# Reshaping a nanobody's interface with TorS

The target is a sequence from TorS, the TMAO reductase system sensor of Cognatishimia: MLDHQKINQLRNDLGAEGFAEIVDIFYEEVEEVFGRIQNDGASGTDMHFLKGSGANVGFAAFSKTCQIAEHSLNEGAQADLDAVRSSFYQSKQAFVAEFLEDQS

The starting binder is a 118-residue nanobody: QVQLQESGGGLVQAGGSLRLSCAASGTTSEANFFGWYRQAPGKERELVAGIFSLGSINYADSVKSRFTISRDNAKNTVYLQMNSLKPEDTAVYYCAARNILDPEYEYWGQGTQVTVSS

Here is the predicted structure of the unmutated complex.
């Protein structure tokens, strides 16, 4: 679900507050893309962006799902956008449980 | 494109202070992180201090309480105030502007030498 090694490396490199800020920016960018593709449809470029951003913050399952969707769209096939959305929210839920609830 | 220019380096005795400046030309609106890094001879480049676009700040443990990072948005400039300098702080100091979510958005200055004599 999550790349724990990547997440821990980023938290150490950026500090806890800085990493949390980057994750919040990531959430906003993903939600903006989701809103746009709901109205206008998804492109391979959209999925390439989500794949890269997800990998950079350690949302490994989300990044992999975006990679599969990117490939499908680049081949002219339909992408499973429900899987993309589901993997994001599941990863977000896992991230809160594993990394943020200890801060309460 | 973004260009970064460091200034303020030099030779200082241990216990002294220096203030580094990093002036950015071009738009930095896509950057979400500005950092000072340093590289001593024979060592890897390390993060010294970082300031994030929404105001979070991070310091390396070795410089905490001695160094202060700040940003002047009107001048598009990031500062590093270095107090209580030690010979171990001797390095080339680099400014970077990065987007952590987009590794292709990463710009570096040329570096400024800081030398702390014992």
């Amino acid at each position: 679900m999550l790349d724990h090694q990547k997440i821990n490396q980023l938290r150490n490199d950026l500090g806890a507050e800085g990493f949390a800020e980057i994750v919040d920016i990531f959430y906003e960018e993903v939600e903006e893309v989701f809103g746009r593709i709901q109205n206008d449809g998804a492109s391979g470029t959209d999925m390439h962006f989500l794949k890269g951003s997800g990998a950079n913050v350690g949302f490994a399952a989300f990044s992999k799902t975006c990679q599969i969707a990117e490939h499908s769209l680049n081949e002219g096939a339909q992408a499973d956008l429900d899987a993309v959305r589901s993997s994001f929210y599941q990863s977000k839920q896992a991230f809160v449980a594993e990394f943020l609830e200890d801060q309460s | 494109q973004v260009q970064l220019q460091e200034s303020g380096g030099g030779l200082v005795q241990a216990g002294g202070s220096l203030r580094l400046s990093c002036a950015a030309s071009g738009t930095t609106s896509e950057a979400n992180f500005f950092g000072w890094y340093r590289q001593a001879p024979g060592k890897e480049r390390e993060l010294v201090a970082g300031i994030f676009s929404l105001g979070s700040i991070n310091y390396a443990d070795s410089v905490k309480s001695r160094f202060t990072i700040s940003r002047d948005n009107a001048k598009n400039t990031v500062y590093l105030q270095m107090n209580s300098l030690k010979p171990e702080d001797t390095a080339v100091y680099y400014c970077a502007a990065r987007n952590i979510l987009d590794p292709e958005y990463e710009y570096w200055g040329q570096g400024t030498q800081v030398t702390v004599s014992s």

The site is largely helical, mixing hydrophobic target residues (Leu14, Ile22, Ile25, Phe26) with acidic ones (Asp13, Glu17, Glu21). The binder's CDR2 loop meets target Glu21 and its neighbours, while CDR1 and CDR3 rest on the hydrophobic patch. Numbering is sequential along each chain, not an antibody scheme.

All structures and outcomes here are computed, and no binding has been measured. Each design makes substitutions in the reference, the best binder so far, which is initially the starting sequence.

## CDR2 and target Glu21

What does Ser56Lys in CDR2 do to the interaction? It is predicted to loosen it greatly. The serine lies against target Glu17 and hydrogen-bonds to Glu21 through both side chain and backbone. With lysine, no reliable pose emerges. Its charge suits these acids, so its length may be the obstacle.

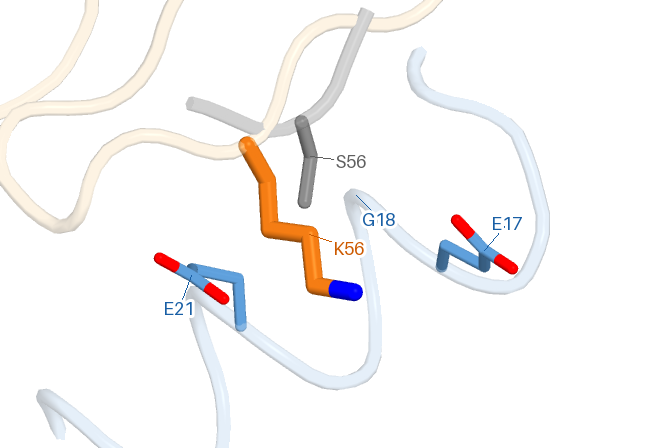
Ser56Lys beside target Glu17, Gly18 and Glu21, with the old side chain gray, the new one orange and target residues blue. In every panel, a dashed line is a polar contact in that particular model; the text follows the consensus of the predictions, so the two can differ.

If Ser53Arg/Gly55Ala were made in CDR2, would binding suffer? Yes, severely, by prediction. The serine's backbone hydrogen-bonds to target Glu21, which the glycine only grazes. The new complex is too uncertain to interpret, though either larger residue could distort the turn.

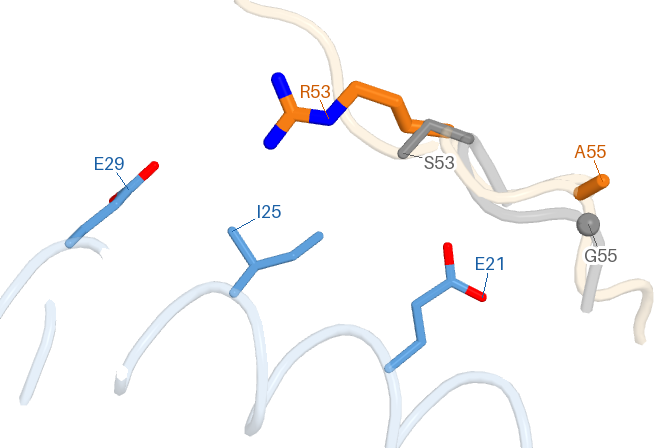
Ser53Arg/Gly55Ala with target Glu21, Ile25 and Glu29.

Is Ser56His/Ile100Met a favourable change? No, it is modelled as strongly unfavourable. It replaces both the serine bonded to target Glu21 and the CDR3 isoleucine resting on target Leu14 and Ile22. No dependable pose results, and the two effects cannot be separated.

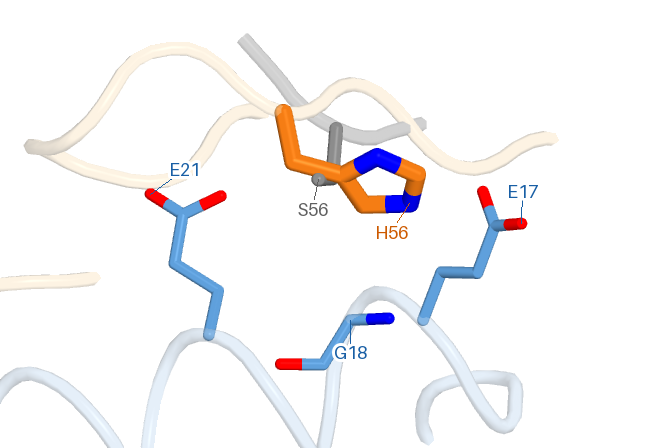
Ser56His near target Glu17, Gly18 and Glu21.

Imagine the reference with only Phe52Lys in CDR2: how would its affinity compare? Predicted affinity is far lower. The ring covers target Leu14, Gly18, Glu21 and Ile22, whereas the lysine design finds no convincing placement. A flexible, charged chain is probably poor cover for this mostly nonpolar surface.

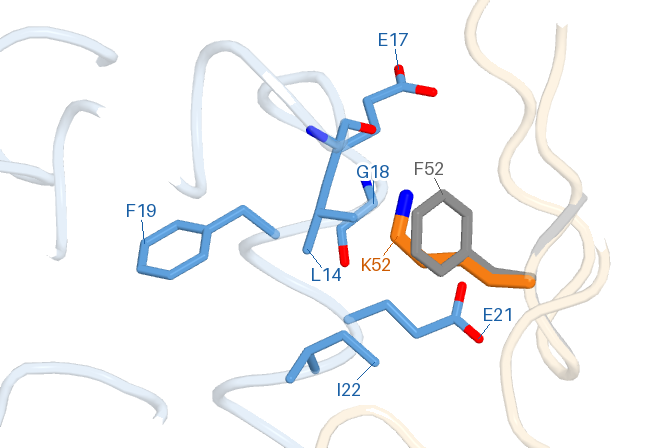
Phe52Lys, laid onto the earlier design's pose, with target Leu14, Gly18, Glu21 and Ile22.

How does Leu54Phe/Gly55Leu affect the interaction? The model has it loosening sharply. In the reference, the leucine touches target Glu21 and bonds to it through the backbone. The new pose is unreliable, perhaps because the turn cannot take so much bulk or needs glycine's flexibility.

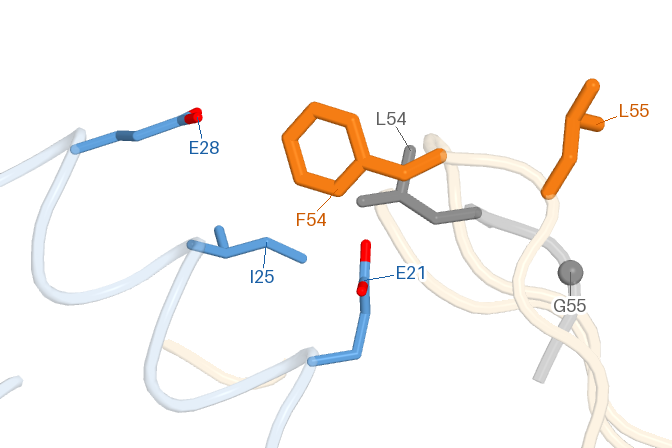
Leu54Phe/Gly55Leu with target Glu21, Ile25 and Glu28.

Would binding suffer with Ala31Ser/Ser56Ala? No, it is predicted to improve, and this design becomes the reference. Position 31 in CDR1 has no lasting target contact either way. Alanine at 56 gives up the side-chain hydrogen bond but keeps the backbone one and nestles against target Glu17 and Glu21. Binder Gly55 adds its own backbone bond to that Glu21. This suggests a snugger turn, although neither substitution is tested alone.

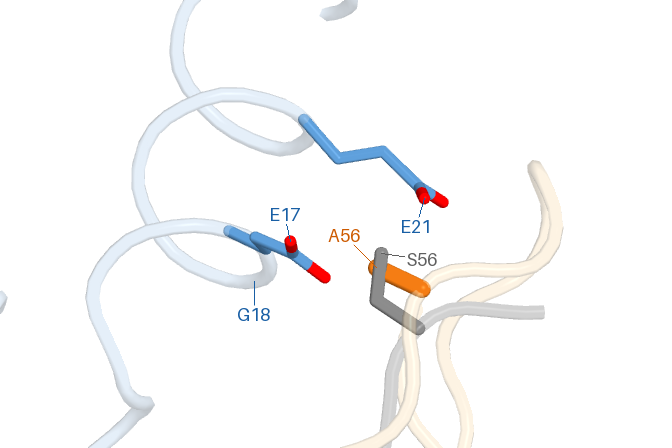
Ser56Ala with target Glu17, Gly18 and Glu21.

## Around the hydrophobic patch

Does Asn32Ser/Asp102Glu favour binding? No, the prediction is much poorer. The CDR1 asparagine leans on target Ile22, and the CDR3 aspartate just brushes target Asn56. Shortening one and lengthening the other leaves no trustworthy pose.

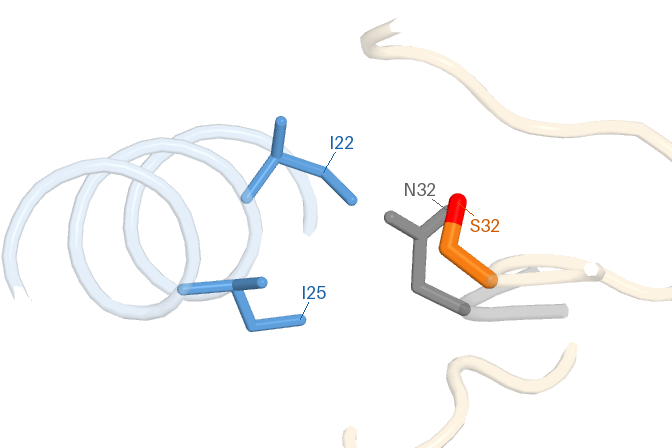
Asn32Ser near target Ile22 and Ile25.

Suppose Asn32Ser is the only difference: how does affinity compare? Computed affinity is again far lower, with no settled pose, so this substitution is damaging by itself. Serine may be too short to reach target Ile22 or to support the neighbouring loops.

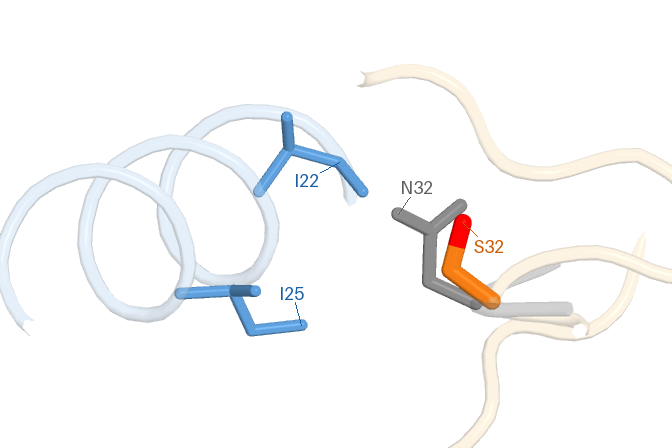
Asn32Ser with target Ile22 and Ile25.

What does Phe52Leu do to the interaction? It loosens it greatly in the model. Leucine still touches target Gly18, Glu21 and Ile22 but misses Leu14, which binder Phe33 now contacts. Binder Ile100 gains a backbone bond to target Asn56, but binder Asn32 leaves the patch, and Gly55 and Asn58 each lose a hydrogen bond. Hydrophobicity alone seems insufficient without the ring's breadth.

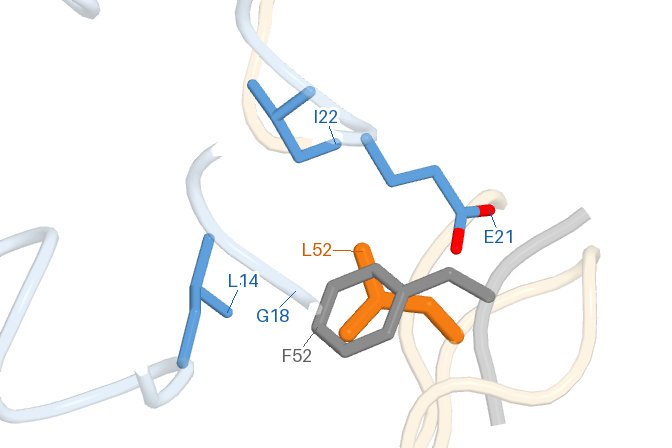
Phe52Leu with target Leu14, Gly18, Glu21 and Ile22.

If Leu54Ile/Pro103Glu were made, would binding suffer? Yes, a large loss is predicted. The leucine lies on target Glu21 and Ile25, and the CDR3 proline on target Asn56. No clear pose remains. Either branching near the backbone or exchanging a rigid proline for an acid could be responsible.

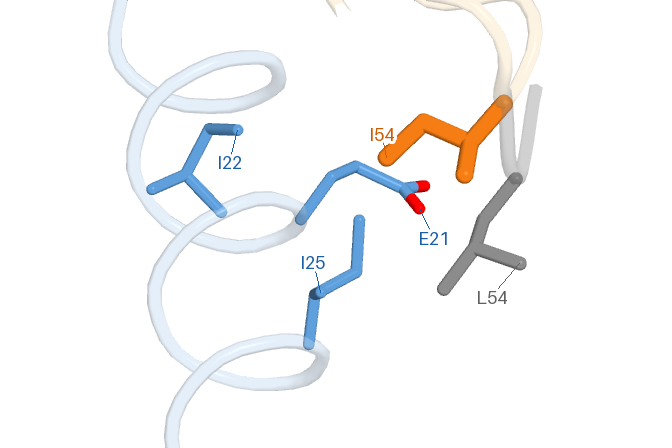
Leu54Ile near target Glu21, Ile22 and Ile25.

Is Leu54Trp/Ile100Val favourable? No, it is computed to be very unfavourable. Tryptophan extends its reach to target Ile22, while valine keeps the contacts with target Leu14 and Ile22. Despite some new contacts elsewhere, the backbone bonds from binder positions 53 and 54 to target Glu21 disappear, and binder Asn32 loses its contact. The loop appears to be pushed out of place.

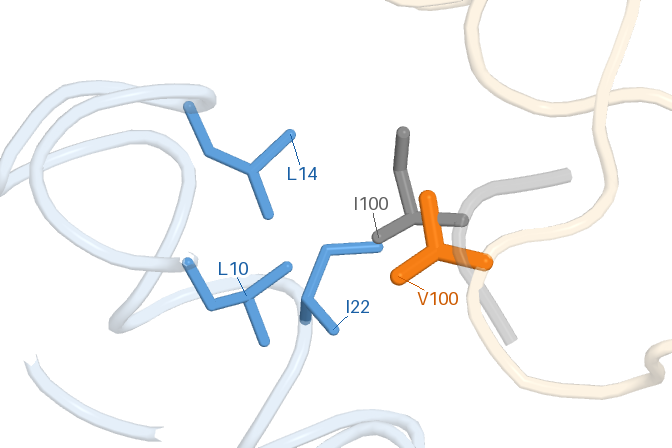
Ile100Val with target Leu10, Leu14 and Ile22.

How would the affinity of a version with Phe52Met/Ile100Trp compare? It is expected to be far lower. Both original residues cover target Leu14 and Ile22. Their replacements yield no credible pose, so trading bulk between the two positions apparently fails to preserve the fit.

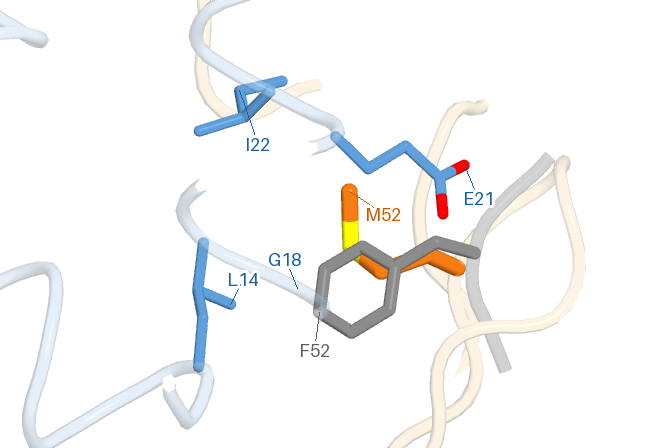
Phe52Met with target Leu14, Gly18, Glu21 and Ile22.

## The CDR2 turn and the edges of the site

What does Ser53Thr/Ala56Pro do to the interaction? The predicted interaction is much looser, and the pose uncertain. Both original residues bond to target Glu21 through their backbones. Proline has no backbone NH to donate, which makes it a plausible cause, though it is not tested alone.

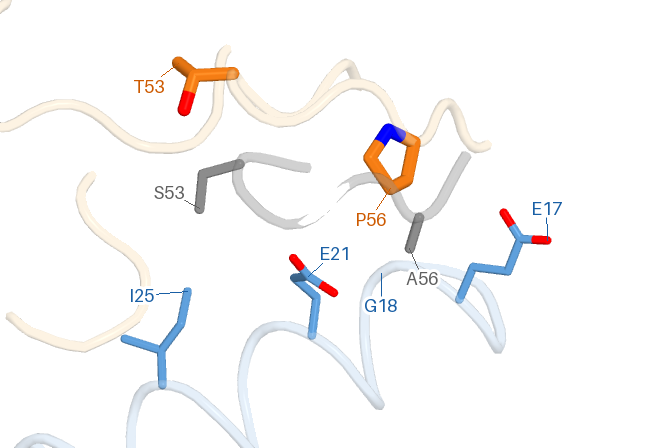
Ser53Thr/Ala56Pro with target Glu17, Gly18, Glu21 and Ile25.

Would Leu54Arg make binding suffer? No, modelled binding improves, and this design becomes the reference. Arginine keeps leucine's backbone bond to target Glu21 and its packing on Glu21 and Ile25, then adds a salt bridge to target Glu28. Its long stem seems to stand in for leucine while its charged tip reaches the acid, outweighing the loss of binder Gly55's backbone bond.

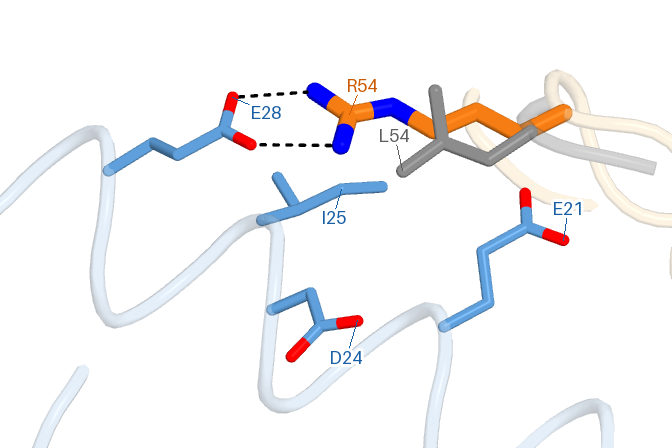
Leu54Arg with target Glu21, Asp24, Ile25 and Glu28.

Is Leu101Pro/Asp102Arg in CDR3 a favourable change? No, it is predicted to be unfavourable. Arginine forms a salt bridge with target Glu29 and lies against Phe49. Proline, however, touches only target Asn56 and Val57, giving up leucine's packing on target Ile22, Ile25 and Phe26 and its backbone bond to Asn56. Binder Asn32 and Pro103 also lose contact. The new charge pair probably cannot repay these losses.

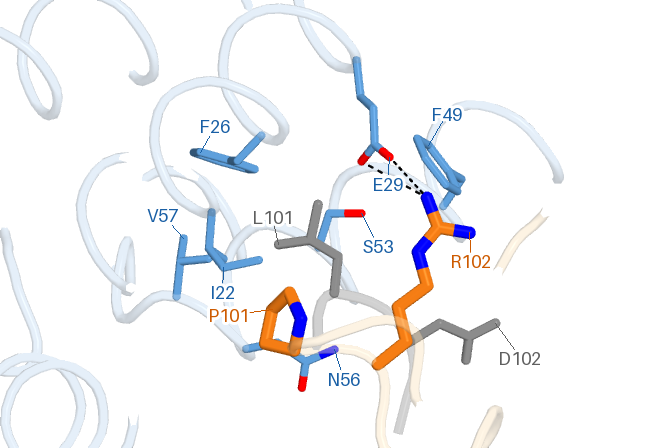
Leu101Pro/Asp102Arg with target Ile22, Phe26, Glu29, Phe49 and Asn56.

Imagine the reference with just Glu30Lys in CDR1: how would affinity compare? Predicted affinity is roughly unchanged, and the reference stays. Neither residue makes steady contact with the target, which fits the lack of effect from reversing the charge.

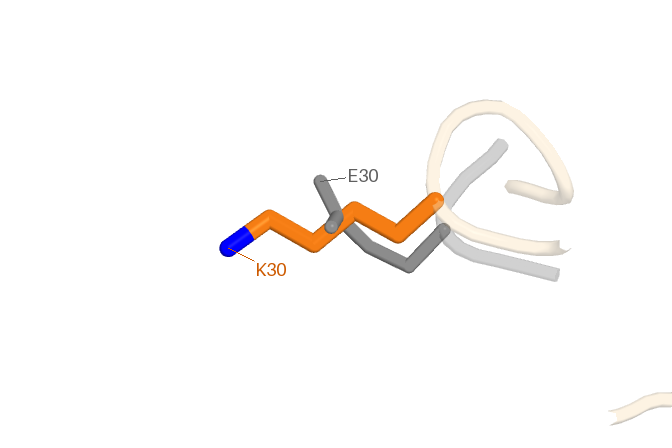
Glu30Lys, with no target residue near enough to draw.

How does Ala56Lys/Ile57Lys in CDR2 change the interaction? It is computed to loosen it greatly. Lysine at 56 touches target Glu21 but loses the backbone bond and the packing on target Glu17, which the new lysine at 57 only skims. Binder Arg54 gains a salt bridge to target Glu21, yet Ser53 loses its bond, and Phe52 and Asn32 lose hydrophobic contacts. Position 56 again appears to have little room.

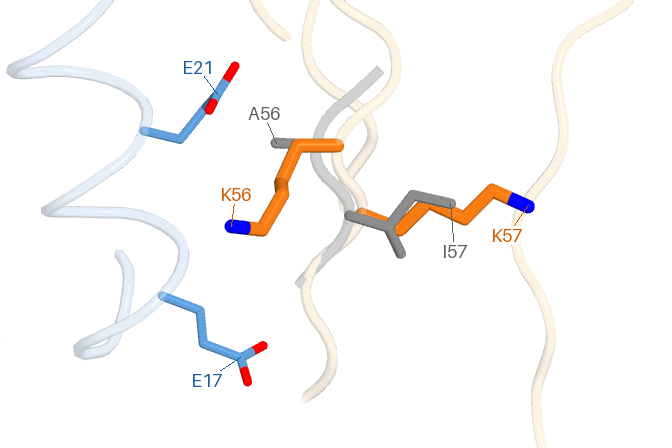
Ala56Lys/Ile57Lys with target Glu17 and Glu21, the old binder laid onto the new pose.

If Glu30Lys/Asp102Asn were made, would binding suffer? No, it is predicted to improve, and both substitutions enter the reference. Lysine still has no steady contact, while asparagine lightly touches target Phe49 as well as Asn56. Since Glu30Lys alone is neutral, the gain probably comes from Asp102Asn or the combination. Such faint contacts explain little, but removing negative charge may ease repulsion from this acidic surface.

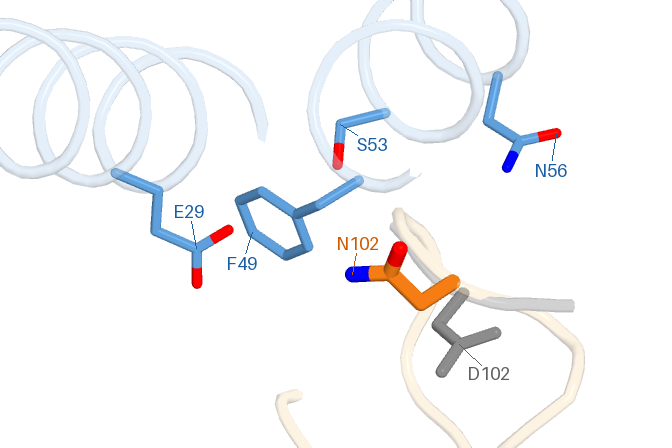
Asp102Asn with target Glu29, Phe49, Ser53 and Asn56.

Does Phe52Met/Ser53Thr favour binding? No, the model finds it unfavourable. Threonine preserves the backbone bond to target Glu21. Methionine retains target Glu21 and Ile22 but loses Gly18 and Leu14, with binder Phe33 taking up the latter. The missing ring is the likelier cause, although the two changes are not separated.

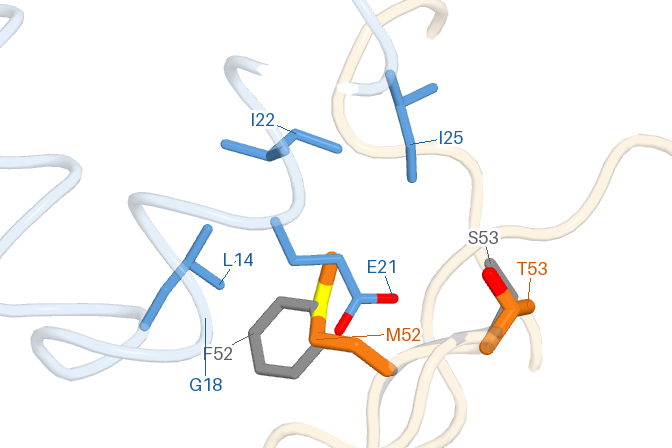
Phe52Met/Ser53Thr with target Leu14, Gly18, Glu21, Ile22 and Ile25.

## What this target wants from a binder

The best design carries Glu30Lys/Ala31Ser/Leu54Arg/Ser56Ala/Asp102Asn. It has a confidently modelled interface and far better predicted binding than the start.

Its sequence is: QVQLQESGGGLVQAGGSLRLSCAASGTTSKSNFFGWYRQAPGKERELVAGIFSRGAINYADSVKSRFTISRDNAKNTVYLQMNSLKPEDTAVYYCAARNILNPEYEYWGQGTQVTVSS

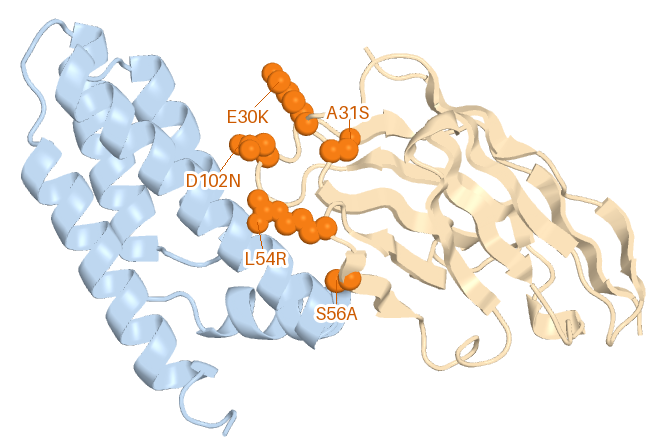
The final complex, with the target pale blue, the binder pale orange and side chains that differ from the start as orange spheres.

The predictions favour a well-covered hydrophobic patch. Binder Phe52 supplies a broad ring over target Leu14, Gly18 and Ile22, helped by aliphatic side chains at 100 and 101 and by Asn32. Binder Asn58 and Leu101 add hydrogen bonds on either side, and Pro103 rests on target Asn56.

They also favour a compact CDR2 turn, whose backbone at 53, 54 and 56 holds target Glu21. That means a small residue at 56 and probably keeping Ser53 and Gly55. Arginine suits position 54, where it reaches target Glu28, and neutral asparagine appears preferable to aspartate at 102.

The predictions argue against replacing Phe52, shortening Asn32, crowding position 56 or placing proline where the backbone donates a hydrogen bond. Added positive charge is favoured only where the existing packing and backbone grip largely survive.